# Mutating a nanobody against a putative Se/S carrier domain

Let's begin with a proline. It follows an isoleucine and a methionine along a strand, making a nonpolar patch in a site that also holds lysines and arginines. That site belongs to our target, a putative Se/S carrier protein-like domain-containing protein from Clostridia. Every verdict on binding here, like every structure, is computed rather than measured.

Here is the target: MTYYIIVFKNTYDAMSAEKKLNELKYNFKIMPTPTSITMSCGICVRIDSEDEIKSILNQEILEYKNIYLRENGEYILINE

And here is our starting nanobody, numbered sequentially along its chain: QVQLQESGGGLVQAGGSLRLSCAASGSIISTYDVGWYRQAPGKQREFVAISAPDFIYYAGSVKGRFTISRDNAKNTVYLQMNSLEPEDTAVYYCNVFSEDEDYWGQGTQVTVSA

This is the structural model for those sequences.
Amino acid sequence: MTYYIIVFKNTYDAMSAEKKLNELKYNFKIMPTPTSITMSCGICVRIDSEDEIKSILNQEILEYKNIYLRENGEYILINE
Amino acid sequence: QVQLQESGGGLVQAGGSLRLSCAASGSIISTYDVGWYRQAPGKQREFVAISAPDFIYYAGSVKGRFTISRDNAKNTVYLQMNSLEPEDTAVYYCNVFSEDEDYWGQGTQVTVSA
């Protein structure tokens, strides 16, 4: 299974992202941040659609720390 | 494989309460992340609440009114909904997931009348 996660430095940024993505009608899930990803807020945003993650990044609407791709059983840090 | 069945929905007046249940079968879900999402007609699915084994988080619109909980002995997840408002009207979906596993129920209708 493949999907993207948006990871945040703090809870305020994660909560702001949840609210903003809901207002803009993106398809997303909230999940715990994987324990292998440190120095981050304990919640993250999951995006399953590549088109939606590209749209989110191009619009520069979120304050976030990193984006990871879940692929082949691993979380892979990706460049935007 | 995990099978999920939501129940407990119905019609309730504003200010009322309902308790939703999500019974899981096929696997024990105590180590899974579990959550509730909702979808009103004509709207996209919206996050409501999540319970990981050591972590609980609520959407701002329901915090203080809704409580997610688990009964691991019954392999069941609950959503207690208090102080219901018309804006809470939606089909509520249970979600059980872990990294590469993602299971959804068929949903239960909650209708809150003014």

We make each mutant from the current lead, the best design so far, and compare the two.

## Tyr57 to threonine

Threonine in place of Tyr57, in CDR2, ranks about the same, so we keep tyrosine. The ring lies against the target's Met15, Ile30 and Ile43, while threonine reaches only Ile43. New hydrogen bonds from the binder's Gln44 and Asn95 may compensate.

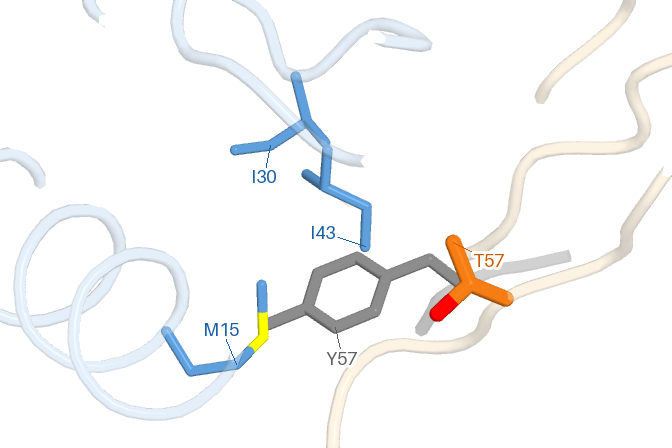
Threonine (orange) in place of Tyr57 (gray), with target Met15, Ile30 and Ile43 (blue). In every panel, a dashed line is a polar contact in that particular model; some don't hold up in repeat predictions, and the text doesn't count them.

## Glu99 to isoleucine

Isoleucine in place of Glu99, in CDR3, is expected to reduce affinity sharply. Glutamate forms a salt bridge with target Arg70, and its backbone hydrogen-bonds to target Tyr3. The mutant cannot be placed reliably, so we can only suspect that a branched, nonpolar residue suits this loop poorly.

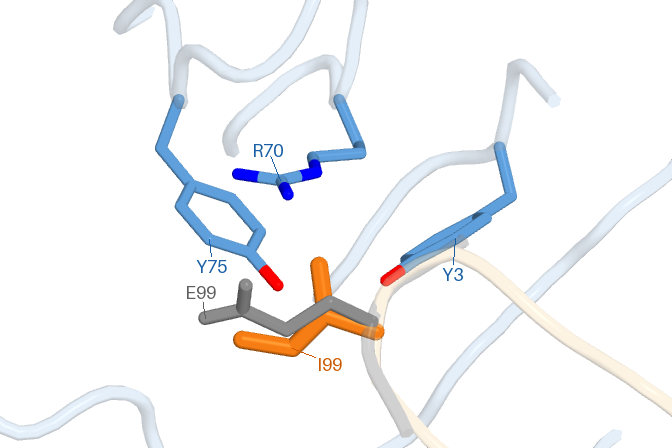
Isoleucine in place of Glu99, with target Tyr3, Arg70 and Tyr75.

## Asp102 to tryptophan

With tryptophan in place of Asp102, also in CDR3, the design ranks worse. Aspartate pairs with the target's Lys29 and Arg46, despite lying near its Asp48. Tryptophan rests against target Lys29 and Met31, apparently a poor exchange for the salt bridges.

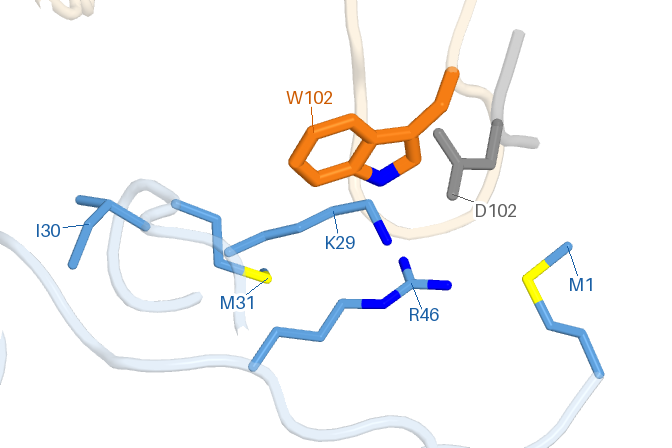
Tryptophan in place of Asp102, with target Lys29, Met31 and Arg46.

## Asn95 to serine

Serine in place of Asn95 comes out behind in the prediction. This CDR3 asparagine only grazes target Lys29, and the mutant's position on the target is uncertain, so the contacts offer no explanation.

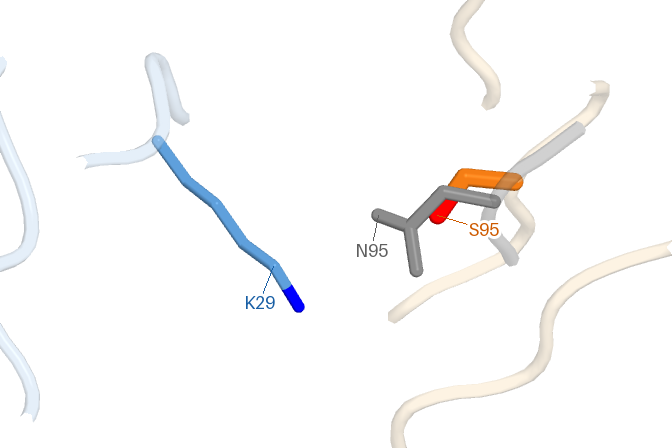
Serine in place of Asn95, with target Lys29.

## Glu99 to aspartate

Aspartate in place of Glu99 is expected to enhance affinity greatly, and this mutant becomes the current lead. The shorter acid gives up target Tyr3 and Arg70 and makes no lasting contact itself. But look at its neighbours in the binder: Phe97 now meets target Tyr3 and Arg46, and Asp100 hydrogen-bonds to that same tyrosine. Shortening the side chain while keeping its charge may let the loop settle more favorably.

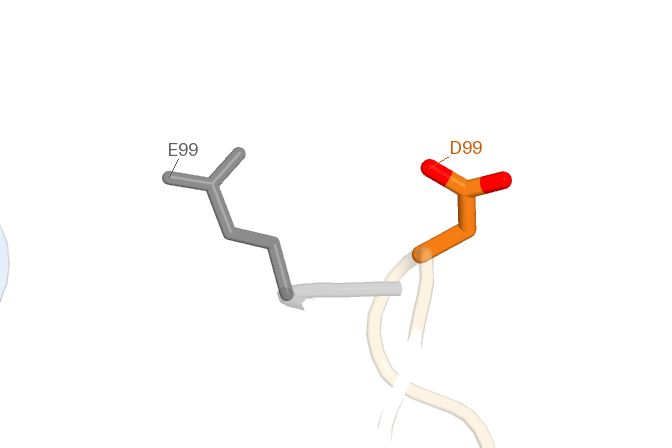
Aspartate in place of Glu99, with the old binder laid onto the new pose and no target residue near enough to draw.

## Tyr57 to tryptophan

Tryptophan in place of Tyr57 leaves predicted affinity about level, and tyrosine stays. The larger ring keeps target Met15 and Ile43 and adds Ala14, so there seems to be room here, with little reward for filling it.

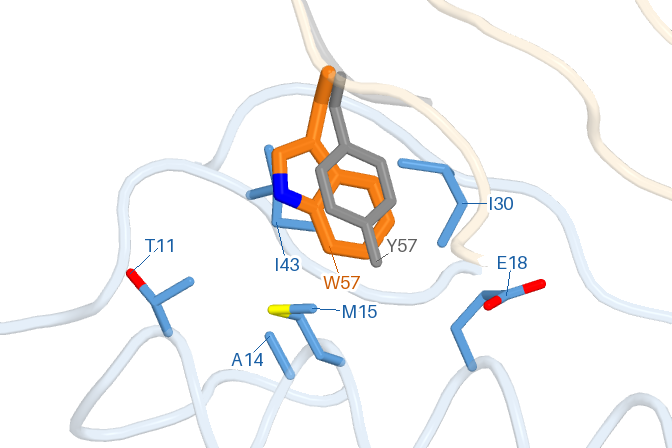
Tryptophan in place of Tyr57, with target Ala14, Met15 and Ile43.

## Tyr57 to leucine

Leucine in place of Tyr57 is expected to give a weaker binder. It holds target Ile43 but loses Met15, and the nanobody shifts. The binder's Phe97 and Asp100 lose their newly gained contacts, so part of the cost may arise over in CDR3.

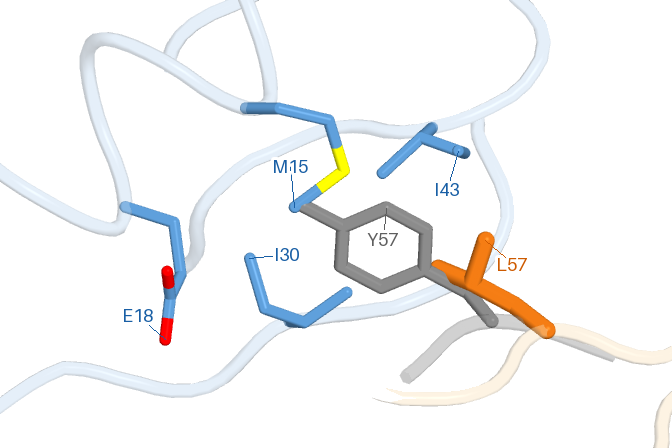
Leucine in place of Tyr57, with target Met15, Glu18, Ile30 and Ile43.

## Tyr57 to isoleucine

Isoleucine in place of Tyr57 ranks worse. Again target Ile43 stays in reach, Met15 does not, and the pose moves, taking binder Phe97 off target Tyr3 and Arg46. Being nonpolar is apparently not enough here.

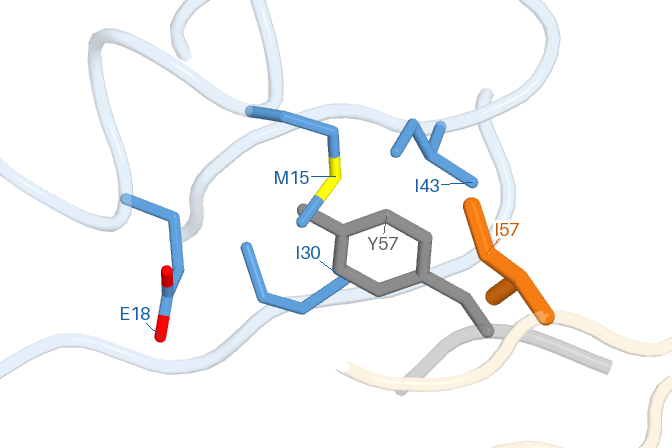
Isoleucine in place of Tyr57, with target Met15, Glu18, Ile30 and Ile43.

## Ile50 to leucine

Leucine in place of Ile50, in CDR2, comes out ahead in the prediction, and we carry it forward. Isoleucine at this stage touches only target Ile30, whereas leucine spans Ile30, Met31 and Pro32, our opening proline. The two are the same size, so branching farther from the backbone probably fits this nonpolar patch better.

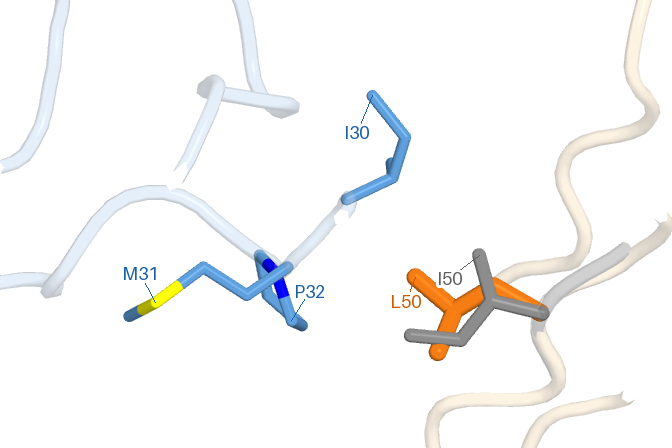
Leucine in place of Ile50, with target Ile30, Met31 and Pro32.

## Asp100 to asparagine

Asparagine in place of Asp100 ranks far worse. Aspartate hydrogen-bonds to target Tyr3 and forms a salt bridge with Arg70, while the neutral amide merely leans on target Met1. Since the shape hardly changes, charge is the likely difference.

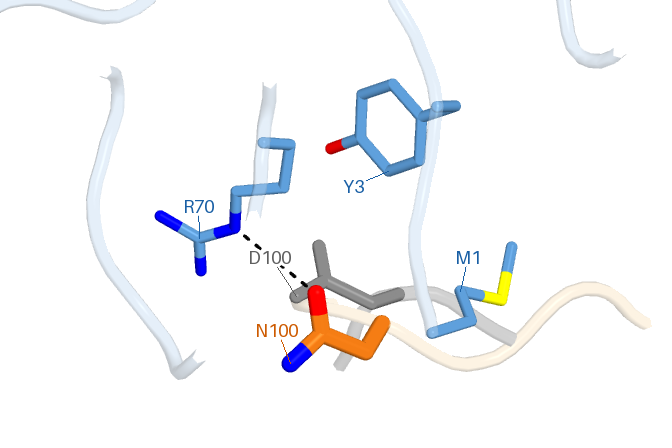
Asparagine in place of Asp100, with target Met1, Tyr3 and Arg70.

## Glu101 to tyrosine

With tyrosine in place of Glu101, we expect a much weaker binder. Either residue only brushes target Met1. However, binder Phe97 leaves target Tyr3 and Arg46, and binder Asp100 loses its hydrogen bond to Tyr3, suggesting that the glutamate helps arrange CDR3.

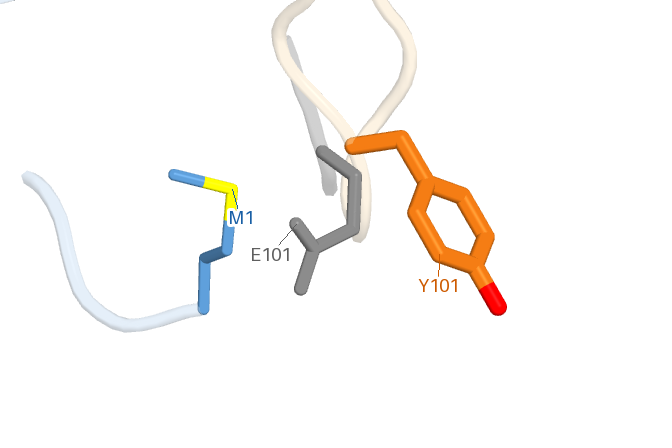
Tyrosine in place of Glu101, with target Met1.

## Asp33 to methionine

Methionine in place of Asp33, in CDR1, falls far behind in the prediction. It keeps aspartate's contact with target Pro32 and adds Met31. That leaves the result unexplained, and reminds us that touching more of the target guarantees nothing.

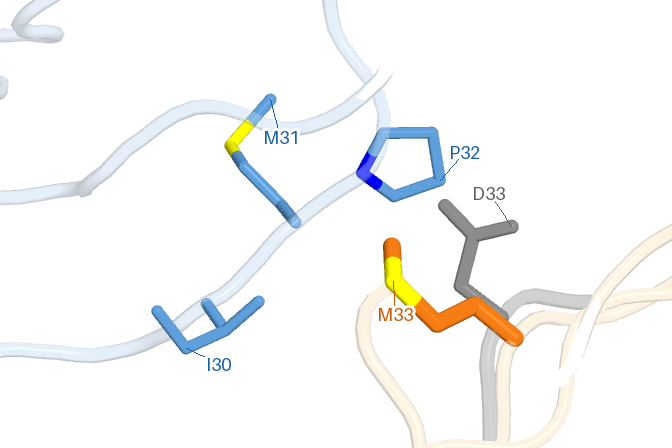
Methionine in place of Asp33, with target Ile30, Met31 and Pro32.

## Phe97 to tryptophan

Tryptophan in place of Phe97 is expected to reduce affinity greatly. Phenylalanine sits against target Tyr3 and Arg46, but tryptophan lies on Met31 instead, and binder Asp100 loses its hold on Tyr3. The bigger ring probably cannot fit the same spot.

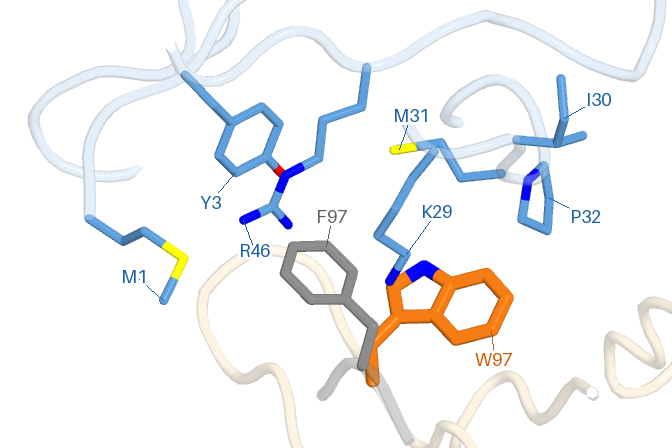
Tryptophan in place of Phe97, with target Tyr3, Met31 and Arg46.

## Tyr57 to glutamate

Glutamate in place of Tyr57 ranks worse. In the current lead, tyrosine covers target Met15, Ile30 and Ile43 and hydrogen-bonds to Glu18. Glutamate keeps only Ile43 and may be repelled by Glu18. The nanobody shifts, and its Phe97 again leaves target Tyr3 and Arg46.

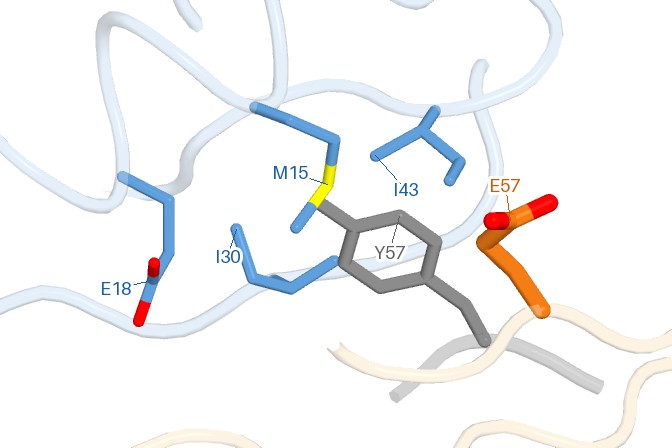
Glutamate in place of Tyr57, with target Met15, Glu18, Ile30 and Ile43.

## Phe55 to leucine

Leucine in place of Phe55, in CDR2, is expected to make a stronger binder, and the mutation joins the current lead. Both side chains touch target Pro32 and Ile43, so the contacts don't tell us why. Perhaps the smaller one sits there more easily.

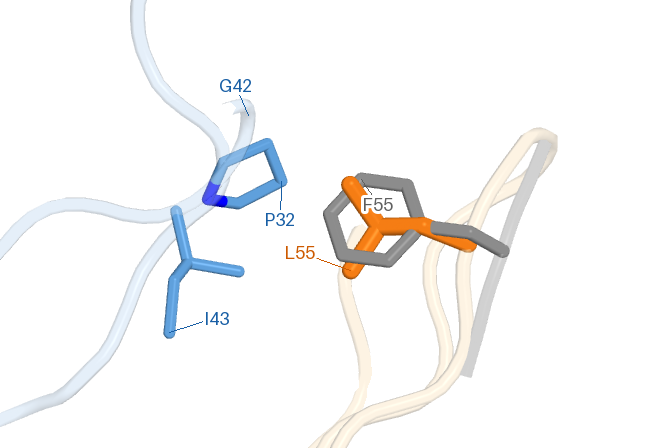
Leucine in place of Phe55, with target Pro32, Gly42 and Ile43.

## Asp100 to serine

Serine in place of Asp100 comes out far behind in the prediction. Aspartate now has a backbone hydrogen bond with target Met1, besides holding Tyr3 and Arg70. Serine only skims Met1. The binder's Asp99 takes over the salt bridge, apparently without making up the loss.

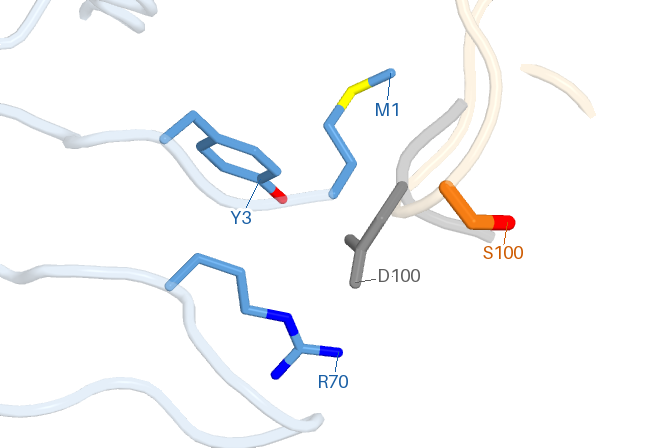
Serine in place of Asp100, with target Met1, Tyr3 and Arg70.

## Asp100 to glycine

Put glycine in place of Asp100, and the mutant ranks far worse. The hydrogen bonds to target Met1 and Tyr3 vanish, leaving faint contact with Met1 and Arg70. Binder Asp99 again pairs with that arginine, which suggests that the acid's exact position matters.

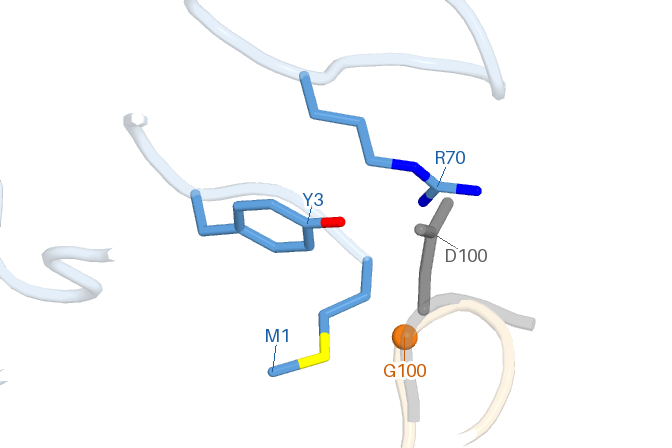
Glycine in place of Asp100, with target Met1, Tyr3 and Arg70.

## Asp100 to asparagine, with Leu55 present

Asparagine in place of Asp100, in this newer background, is expected to reduce affinity, though less steeply than before. It keeps the hydrogen bond to target Tyr3, which may soften the loss of Met1 and the Arg70 salt bridge.

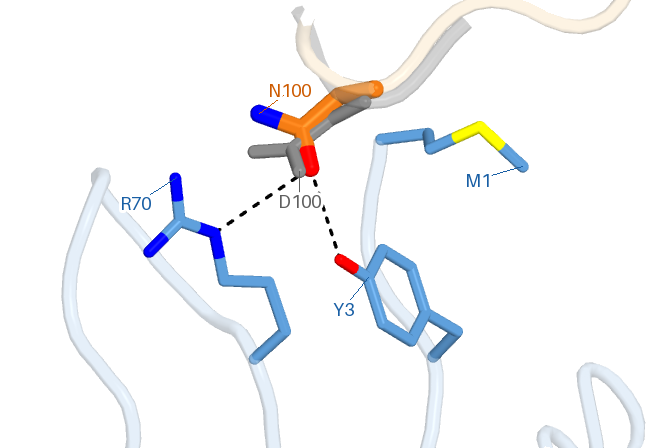
Asparagine in place of Asp100, with target Met1, Tyr3 and Arg70.

## Asp100 to tyrosine

Tyrosine in place of Asp100 is expected to give a far weaker binder. Aspartate's bonds give way to glancing contacts with target Met1, Arg70 and Gly73. The binder's Phe97 and Asp102 also lose target Arg46, so the bulky, neutral ring seems to disturb the wider loop.

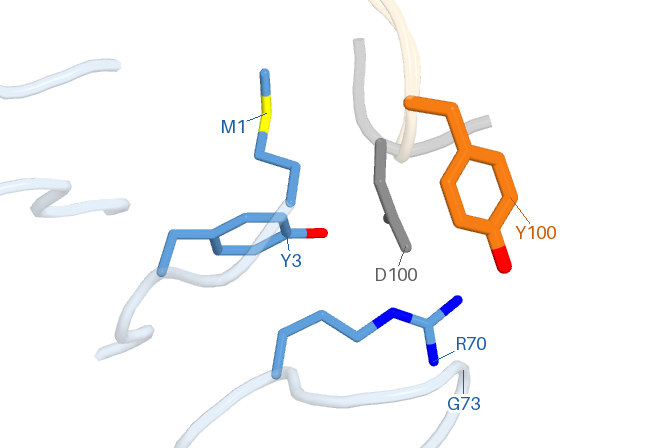
Tyrosine in place of Asp100, with target Met1, Tyr3, Arg70 and Gly73.

## What this target wants from a binder

The best design overall carries leucine in place of Ile50, leucine in place of Phe55 and aspartate in place of Glu99. It ranks far better than the start, and its interface is predicted with confidence.

Here is its sequence: QVQLQESGGGLVQAGGSLRLSCAASGSIISTYDVGWYRQAPGKQREFVALSAPDLIYYAGSVKGRFTISRDNAKNTVYLQMNSLEPEDTAVYYCNVFSDDEDYWGQGTQVTVSA

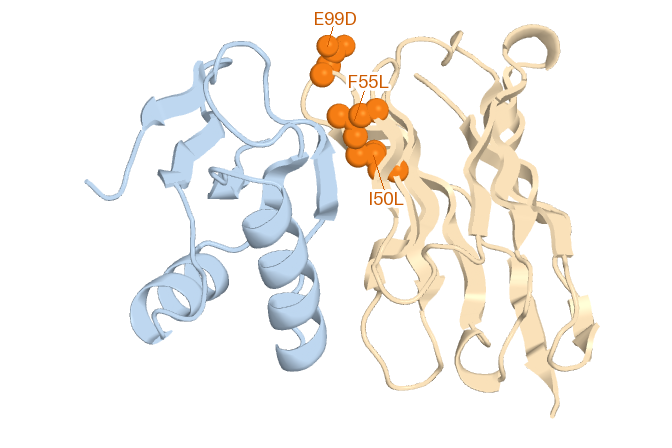
The final complex, with the target pale blue, the binder pale orange and the mutated side chains as orange spheres.

So what do the predictions favor? In CDR2, they favor leucines at 50 and 55, over the target's nonpolar Ile30, Met31, Pro32 and Ile43. At 57, tyrosine and tryptophan do about equally well, as does threonine in the starting design. Leucine, isoleucine and glutamate there each shift the pose and rank worse.

In CDR3, they favor phenylalanine at 97 against target Tyr3 and Arg46, aspartate at 100 for target Tyr3 and Arg70, and aspartate at 102 for target Arg46. The binder's framework residues Tyr37, Gln44, Phe47 and Trp104 complete the interface, though no mutant tests them.

Finally, the predictions argue against removing the charge at 100, enlarging the ring at 97, or trading the acids at 33, 99, 101 and 102 for bulky, uncharged residues. They also favor care where the binder hardly meets the target: asparagine at 95, the short aspartate at 99 and glutamate at 101 all seem to matter, perhaps by positioning their neighbours.